# A helical minibinder against a DUF2155 protein

A single tryptophan lay on a strand of the binding site, its broad ring flanked by an aspartate, a proline and small greasy side chains. It belonged to our target, a DUF2155 domain-containing protein from Rhodobacterales.

The target sequence: MIRAVALALVIGGISTTASAQQVSSATGALMRGLDKVSGEIVDMEIATGGSTVFGDLRVSLTECRYPADNPAGEGFAFVQVQKISASAGQAPLFGGWMMASAPALNALDHPRYDVWVLRCKTPAAE

The starting binder, 65 residues long: SEEAEIIKRQMEKVKERFIKFLQSLNSELFKGLSEEKKAKLIDIQAKQYLASMSFLEELLKEVEQ

Folding the sequences together gives this model.
């Protein structure tokens, strides 16, 4: 279990890597977007440090961390969501950590679109 | 405890998000959306709510014991 890391996220931030649980950084994340008005669902593979467009939003991934002993079962993604038309320096619509196992915990609050992390990209054997 | 109160507050936020979504289904934004599409949206949102609430309930149980 990664209870200490999860508790730190719930209480107010990732303050430490002092947990006994090992966490690795991934090269990207698989994310999902939902347009609630049209019913469209889109899976988005985003490289760490990269972004993609979904509807009129730009979804950016700064980091995806996963527990070394359960890389497919849990993921923590640091995500920013902006309007695609946003000016430089304009505050994003969302900025923070998303948790794959608890997608409603720290969610984008948007009347039309929903975006969440499914998992971190982990090294494959091939 | 302080941790328990924070967790309970997060549970209320998750619950409020789901209730707001259900209420929004009667809004003008979703006018004309088919019953099939509404059912799919509800299923997706309900699964997110249940997973997130289950996580918070387990965390609360550990903090209170």
């Amino acid at each position: 279990m990664i209870r200490a890391v999860a508790l730190a996220l719930v209480i107010g931030g990732i303050s430490t890597t002092a947990s006994a649980q090992q966490v690795s950084s991934a090269t990207g994340a698989l994310m999902r977007g939902l347009d609630k008005v049209s019913g469209e669902i889109v899976d988005m593979e985003i490289a760490t440090g990269g972004s993609t467009v979904f509807g009129d939003l730009r979804v950016s991934l700064t980091e995806c961390r996963y527990p070394a002993d359960n890389p497919a079962g849990e993921g923590f993604a640091f995500v920013q969501v902006q309007k695609i038309s946003a000016s430089a320096g304009q505050a994003p619509l969302f900025g923070g950590w998303m948790m794959a196992s608890a997608p409603a915990l720290n969610a984008l609050d948007h009347p039309r679109y929903d975006v969440w992390v499914l998992r971190c990209k982990t090294p494959a054997a091939e | 405890s302080e941790e328990a109160e924070i967790i309970k507050r997060q549970m209320e936020k998750v619950k409020e998000r789901f209730i707001k979504f259900l209420q929004s289904l009667n809004s003008e934004l979703f006018k004309g959306l088919s019953e099939e599409k509404k059912a799919k949206l509800i299923d997706i949102q309900a699964k997110q709510y249940l997973a997130s609430m289950s996580f918070l309930e387990e965390l609360l149980k550990e903090v209170e014991q």

Every structure and outcome here was computed, with binding predicted from a model of the interface and never measured.

That tryptophan was the target's Trp116, and the binder approached it with two helices joined by a loop. The first helix ran past the target's Ala104 to Asp109, and the loop lay near its Lys36 and Val37. The second helix stretched from the target's Leu34 and Trp116 to a helix at its N-terminus. A script chose the mutations, all in the binder, and each variant was compared with the best design so far, the incumbent.

## L50K

With L50K, computed binding went up. Position 50 sat on the binder's second helix, and neither leucine nor lysine kept up any contact with the target, so the contacts offered no explanation. Lysine generally suits an exposed helical surface better than leucine, which may have helped. This variant became the incumbent.

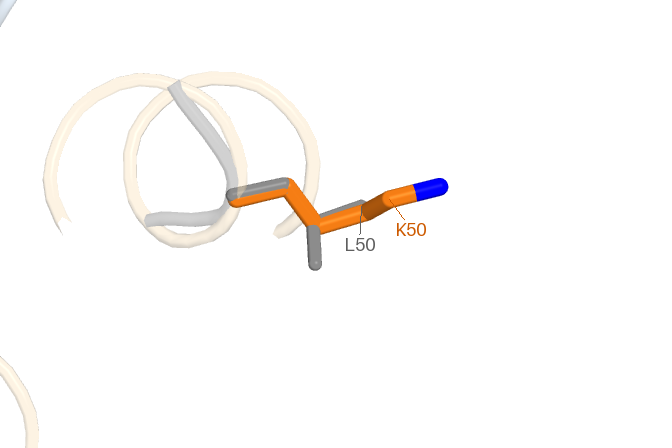
L50K, with no target residue near enough to draw; close-ups show the old side chain in gray, the new one in orange and target residues in blue. The close-ups each come from a single predicted structure, whose polar contacts are dashed; the text counts only contacts that most of the models share.

## L59F

L59F left predicted binding about level. Late in the second helix, the binder's leucine had rested against the target's Leu7 and Val10, whereas phenylalanine found no lasting partner. Other binder contacts, with the target's Arg3, Ala6 and Ile11, also disappeared. That so much could go at no clear cost suggested that this end of the interface was forgiving. Leucine stayed.

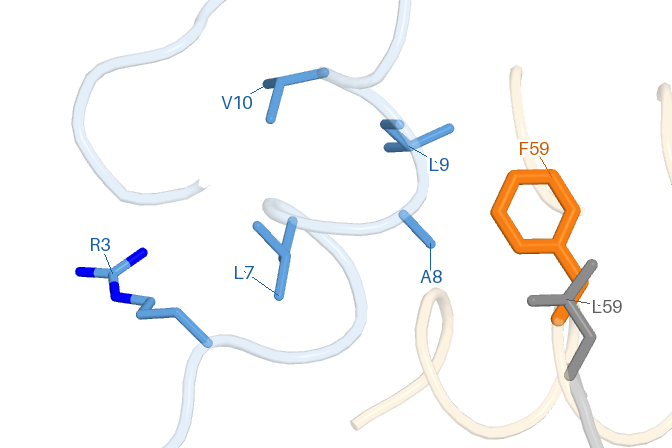
L59F beside target residues Arg3, Leu7, Leu9 and Val10.

## L56E

L56E was predicted to weaken binding severely. About one helical turn earlier than position 59, the binder's Leu56 had nestled against the target's Leu105. With glutamate there, the model could no longer place the binder reliably. Pressing a carboxylate against a leucine strips away its water and offers nothing in return, which was the likely problem. The mutation was dropped.

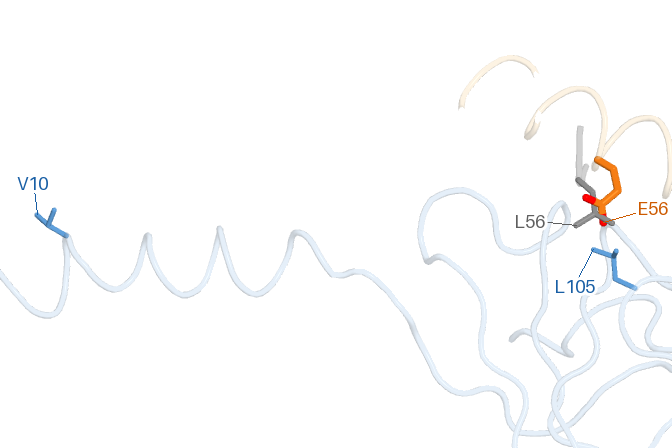
L56E with the target's Val10 and Leu105.

## S52Y

Computed binding fell steeply with S52Y. The binder's Ser52, in the middle of the second helix, had fitted against the target's Ala102 and Ala104 and hydrogen-bonded to the backbone of the latter. The tyrosine variant had no dependable bound structure. Presumably the helix came too close to that target loop to leave room for a ring, and serine was kept.

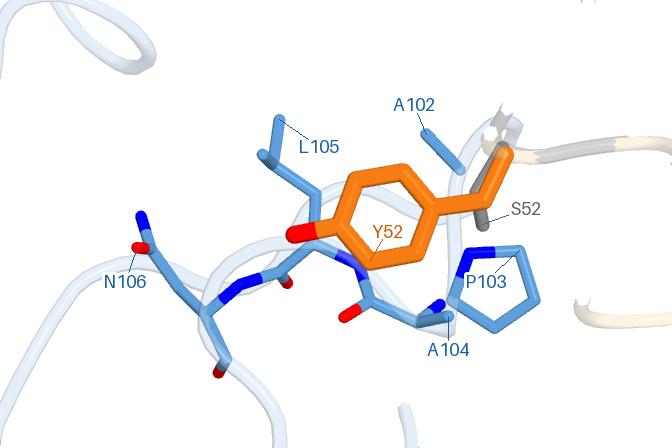
S52Y, laid onto the earlier design's pose, beside the target loop from Ala102 to Asn106.

## L29V

The L29V variant was predicted to bind far worse. From the binder's loop, Leu29 had reached both Val37 and Pro111, on separate loops of the target. Valine is also hydrophobic, yet the model settled on no convincing complex with it. Being shorter and branched nearer the backbone, it may have been unable to span that gap. Leucine remained.

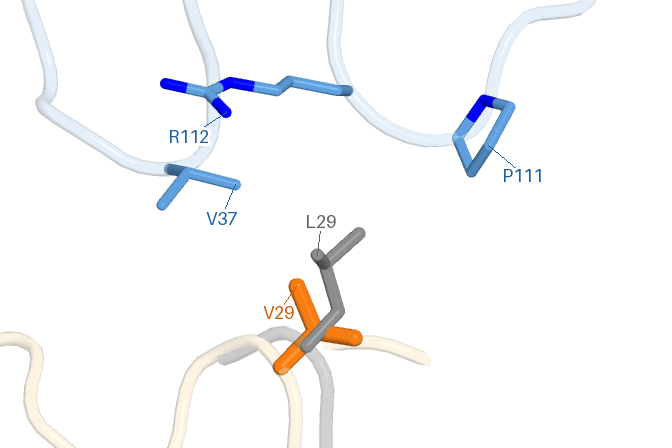
L29V with the target's Val37, Pro111 and Arg112.

## K37S

K37S sent computed binding sharply down. The binder's Lys37, early in the second helix, had hydrogen-bonded to the backbone of the target's Ser38 in the starting design, but only grazed that residue in the incumbent. With serine, the binder's placement became uncertain. So faint a contact did not explain so large a loss, though lysine's reach or its preference for helices may have mattered. Lysine was retained.

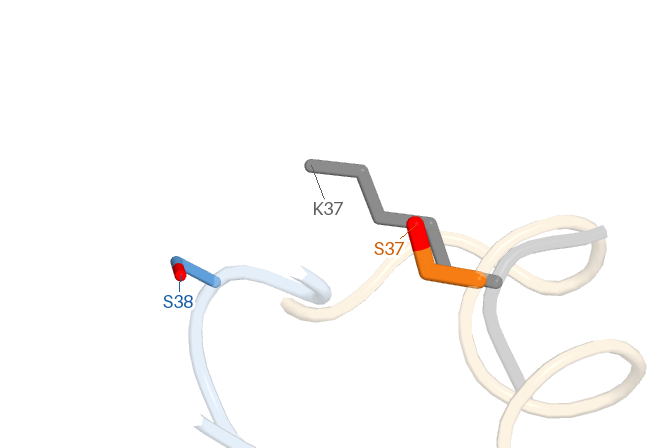
K37S, overlaid on the earlier design's pose, near the target's Ser38.

## I6Y

I6Y was predicted to strengthen binding. On the first helix, the binder's isoleucine had leaned on the target's Val10 and Ile11. Tyrosine preserved both contacts and added a hydrogen bond to the backbone of Val10, while the binder's Glu62 lost its salt bridge to the target's Arg3. A side chain offering both carbon surface and a polar tip plausibly suited this spot. Tyr6 joined Lys50 in the incumbent.

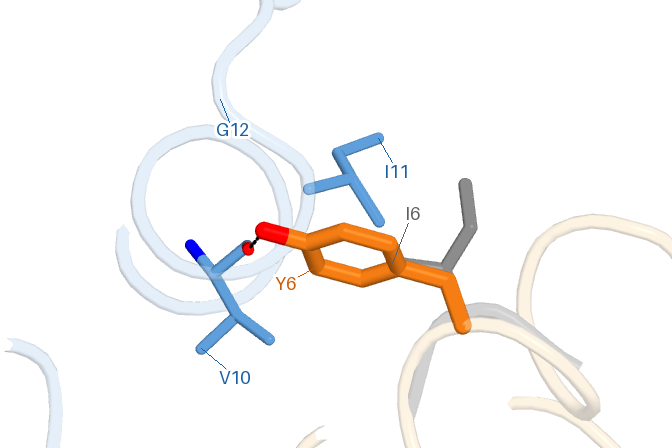
I6Y against the target's Val10, Ile11 and Gly12.

## R17Q

R17Q was predicted to weaken binding drastically. The binder's Arg17, on the first helix, had lain along the target's Ala107 and formed a salt bridge with its Asp114. Glutamine can donate hydrogen bonds, but it is shorter and neutral, and this variant yielded no trustworthy complex. The charge, the reach or both seemed necessary, and arginine stayed.

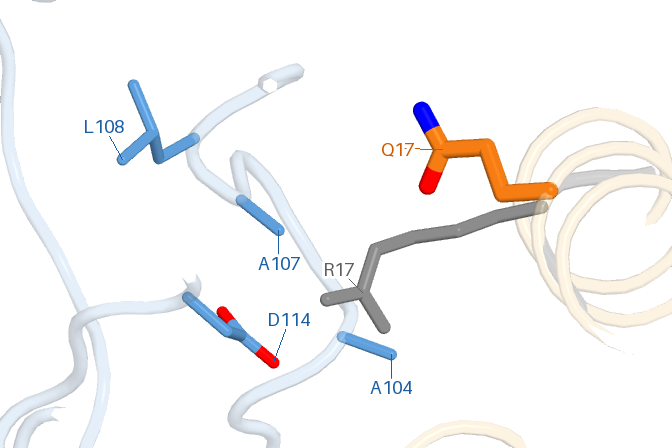
R17Q, placed on the earlier design's pose, with the target's Ala104, Ala107, Leu108 and Asp114.

## R17S+L59V

For R17S+L59V, computed binding dropped a long way, and the model could not say with confidence where the binder sat. Serine took away the arginine that had engaged the target's Ala107 and Asp114. Valine replaced a leucine that by then only brushed the target's Arg3 and Ala6. The pair was not separated, but the earlier variants at these positions made the missing arginine the likelier cause. Neither mutation was kept.

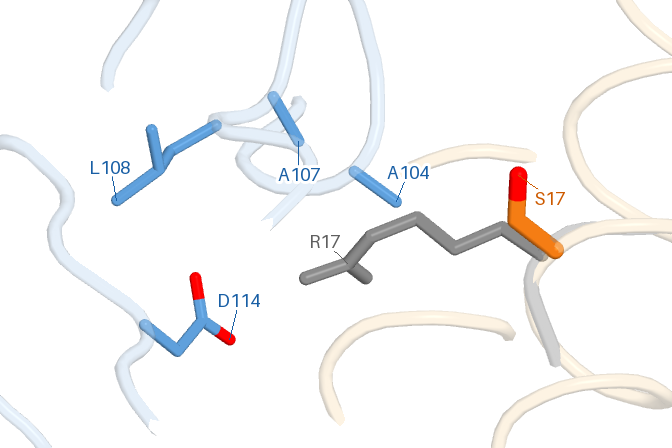
R17S, superimposed on the earlier design's pose, with the target's Ala104, Ala107, Leu108 and Asp114.

## E62D

Computed binding hardly moved with E62D. Near the end of the second helix, the binder's glutamate had only a glancing contact with the target's Arg3, and the shorter aspartate had no persistent one. There was apparently little here to lose, and the incumbent stood.

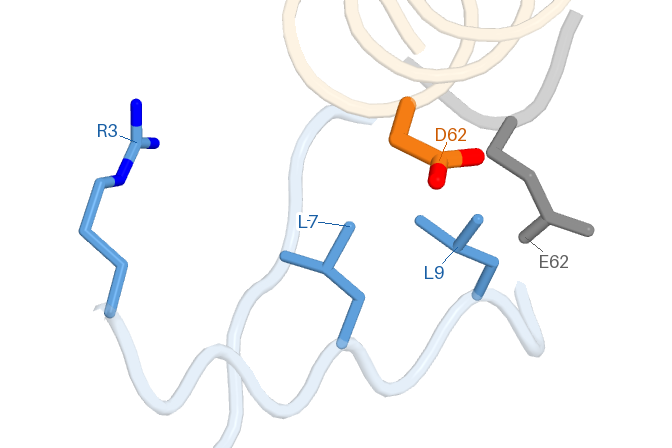
E62D near the target's Arg3, Leu7 and Leu9.

## E58N

The E58N variant was predicted to bind better. Neither glutamate nor asparagine at this second-helix position stayed in touch with the target, so the contacts left the gain unexplained. Removing a negative charge might have acted at a distance, but that was only a guess. Asn58 was carried forward.

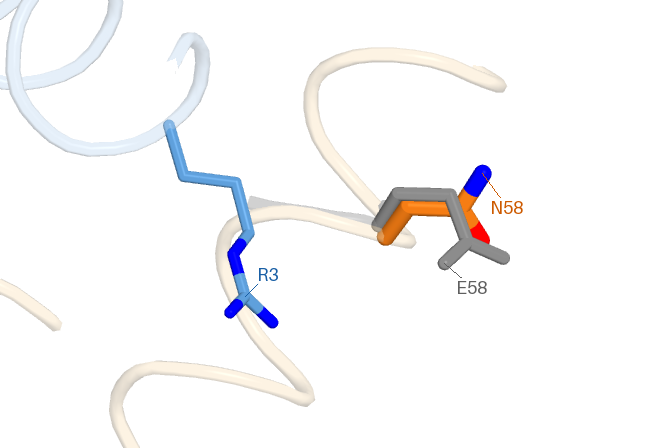
E58N with the target's Arg3.

## L33T+L41V

Together, L33T+L41V pushed computed binding up. In the binder's loop, Leu33 had merely skimmed the target's Lys36 and Val37, whereas threonine hydrogen-bonded to the backbone of Val37. On the second helix, Val41 held the same partners as leucine had, the target's Leu34 and Lys36.

The neighbours shifted too. The binder's Lys37 settled against the target's Ser38, its Lys40 hydrogen-bonded to the backbone of the target's Gly39, and its Ile44 met the target's Ile41. The binder's Gln45 gave up a hydrogen bond to the target's Asp114. Two smaller side chains may have let this corner sit closer, although neither could be credited alone. Both entered the incumbent.

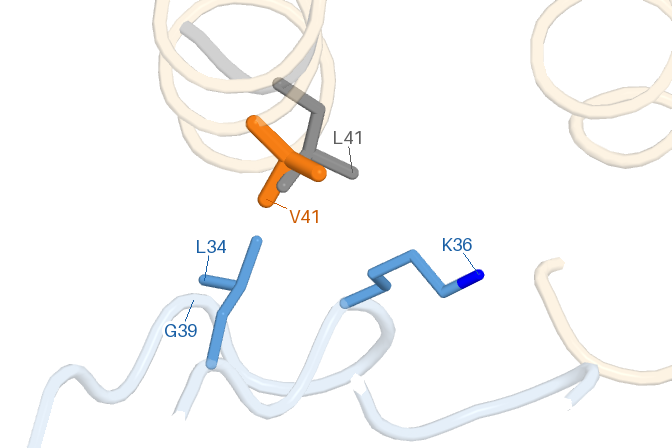
L41V beside the target's Leu34, Lys36 and Gly39.

## Y6Q

Y6Q made no clear difference to predicted binding. In this incumbent the binder's Tyr6 touched the target's Val10, though without its earlier hydrogen bond. Glutamine lay against the target's Ile11 instead. Meanwhile the binder's Gln10 took up Val10, including a backbone hydrogen bond, and its Ile7 reached the target's Leu7. The neighbours seemed able to compensate, so the ring was not essential. Tyrosine nevertheless stayed.

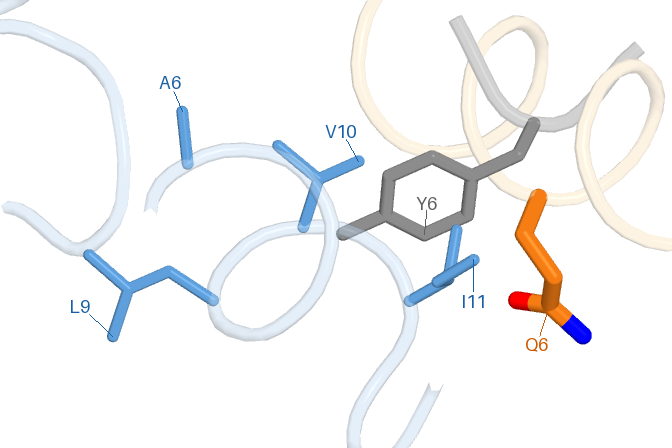
Y6Q with the target's Ala6, Leu9, Val10 and Ile11.

## K20L

With K20L, computed binding held steady. The binder's Lys20, on the first helix, had formed a salt bridge with the target's Asp109, and leucine put no contact in its place. Ion pairs exposed to water often contribute little, which may have been the case here, in contrast to the binder's Arg17. The incumbent was unchanged.

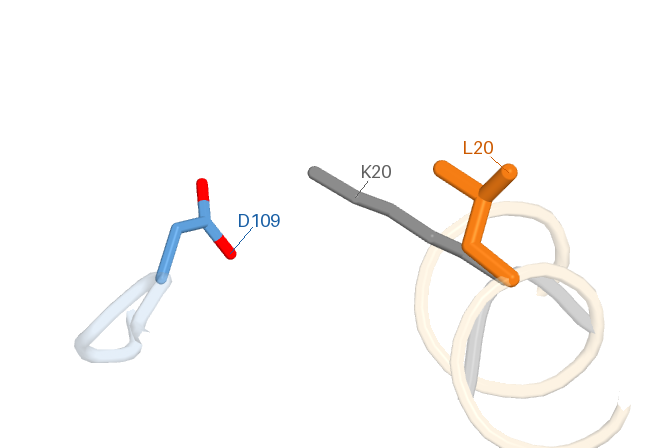
K20L opposite the target's Asp109.

## V41L+Q48N

V41L+Q48N was predicted to weaken binding. The restored leucine still met the target's Leu34 and Lys36. Further along the second helix, the binder's Gln48 had touched the target's Pro103 and Trp116 and hydrogen-bonded to its Asp114; asparagine kept only Pro103.

The binder's Thr33 and Lys40 lost their hydrogen bonds to the target backbone, and its Arg17 lost the salt bridge to Asp114. New hydrogen bonds, from Arg17 to the backbone of the target's Ala104 and from the binder's Gln45 to Asp114, apparently did not make up for this. The pair, which left the blame unassigned, was discarded.

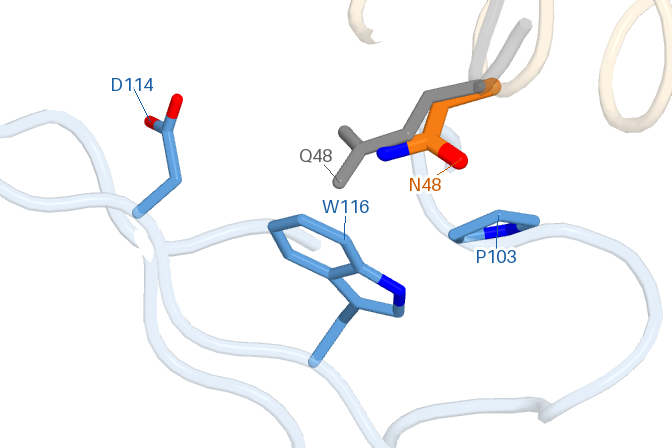
Q48N among the target's Pro103, Asp114 and Trp116.

## F55L+L59I

The F55L+L59I variant was predicted to bind about as well as the incumbent. The binder's Phe55 had spread across the target's Leu9, Met99 and Ala102, while leucine reached only Met99. At position 59, isoleucine loosened the contact with the target's Ala6. This part of the second helix seemed to tolerate hydrophobic side chains of different shapes. Neither mutation was adopted.

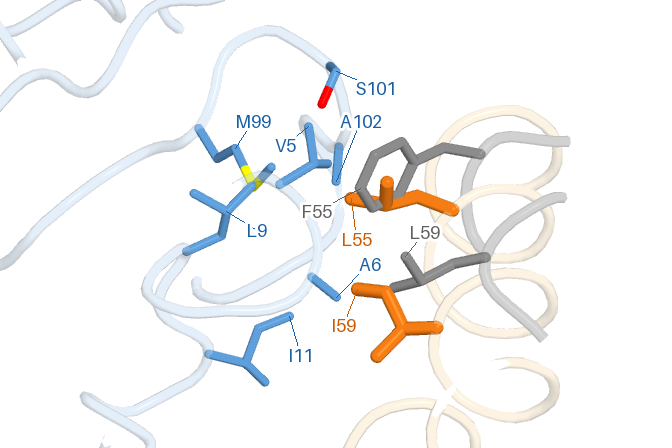
F55L and L59I with target residues including Ala6, Leu9, Met99 and Ala102.

## V41D+Q45A

Computed binding plunged with V41D+Q45A, and no reliable arrangement of the complex emerged. The binder's Val41 had sat against the target's Leu34 and Lys36, while its Gln45, a turn along, only lightly touched those residues and Asp114. Forcing aspartate against a leucine was the more plausible culprit, even with a lysine nearby, but alanine's share was untested. Both were rejected.

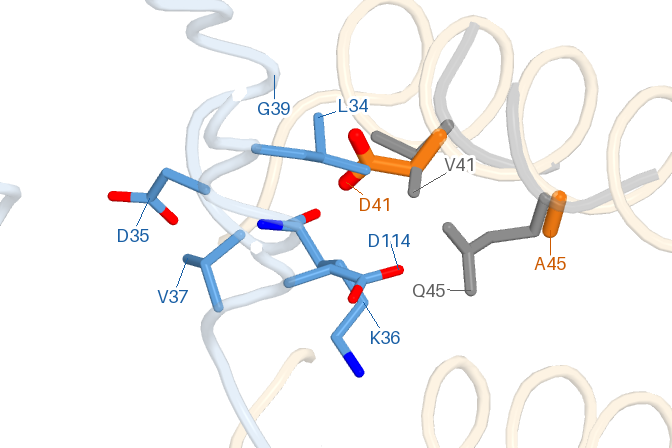
V41D and Q45A, laid onto the earlier design's pose, with target residues including Leu34, Lys36 and Asp114.

## Q48N

On its own, Q48N left computed binding essentially unchanged. Asparagine kept glutamine's contacts with the target's Pro103 and Trp116. It lost the hydrogen bond to the target's Asp114, but the binder's Gln45 supplied one instead. The earlier decline with V41L+Q48N therefore probably came from leucine at position 41, alone or in combination. Gln48 stayed.

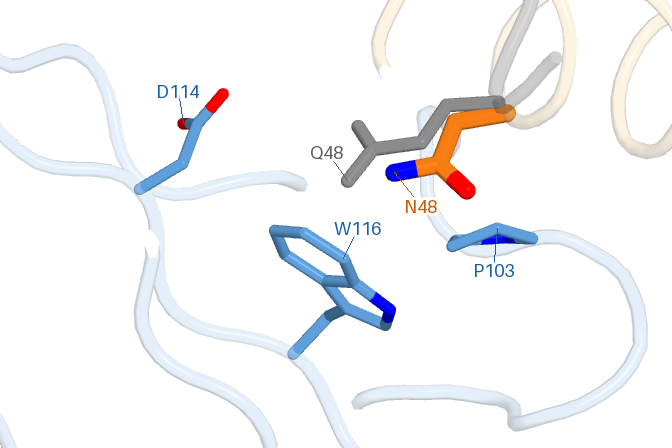
Q48N with the target's Pro103, Asp114 and Trp116.

## V63I

V63I neither raised nor lowered predicted binding appreciably. Valine, at the tail of the second helix, had no regular partner, whereas the longer isoleucine reached the target's Leu7. An added contact at this edge appeared to be worth little, and valine remained.

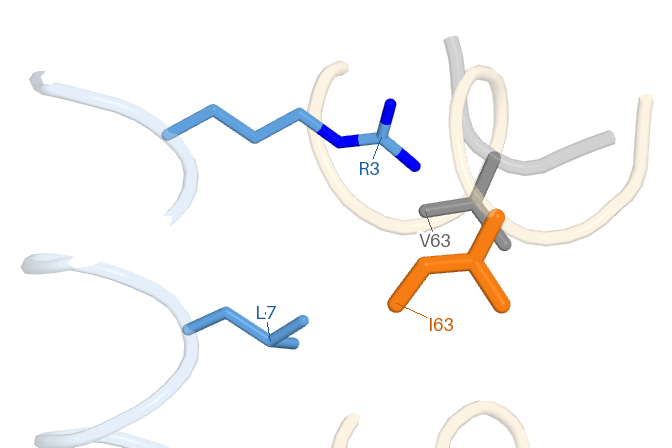
V63I near the target's Arg3 and Leu7.

## The resulting design

The best design carried I6Y+L33T+L41V+L50K+E58N. It was predicted to bind far better than the start, and its interface was modelled with confidence.

Its sequence: SEEAEYIKRQMEKVKERFIKFLQSLNSELFKGTSEEKKAKVIDIQAKQYKASMSFLENLLKEVEQ

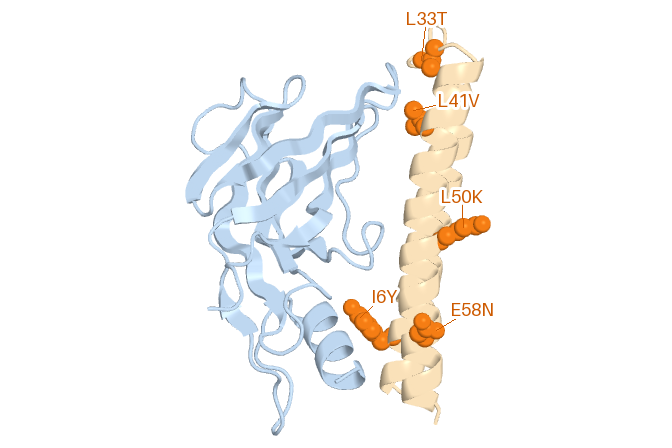
The whole final complex, with the target in pale blue, the binder in pale orange and side chains that differ from the start as orange spheres.

## What this target wanted

The predictions favored a binder that held the target's loops closely. They called for arginine at binder position 17, facing the target's Asp114, and a small serine at 52, against its Ala102 and Ala104. They favored leucine at 56 for the target's Leu105, and at 29 for its Val37 and Pro111. Lysine at 37 also mattered, for unclear reasons.

Along the target's Leu34 to Gly39, the preferred pairing was a hydrogen-bonding threonine at binder position 33 with a compact, hydrophobic valine at 41. The target's Trp116 was covered by the binder's Ile44, which was never varied, and by an amide side chain at 48. Tyrosine at 6 beat isoleucine, and glutamine later served about as well. Lys50 and Asn58 helped computed binding without sustained target contact.

The predictions argued against bulk at 52, shorter side chains at 17, 29 and 37, and negative charge at 56 and probably 41. They were largely indifferent to the changes tried at 20, 55, 62 and 63, and to phenylalanine or isoleucine at 59, so gaining or losing a contact there was a poor guide to predicted binding.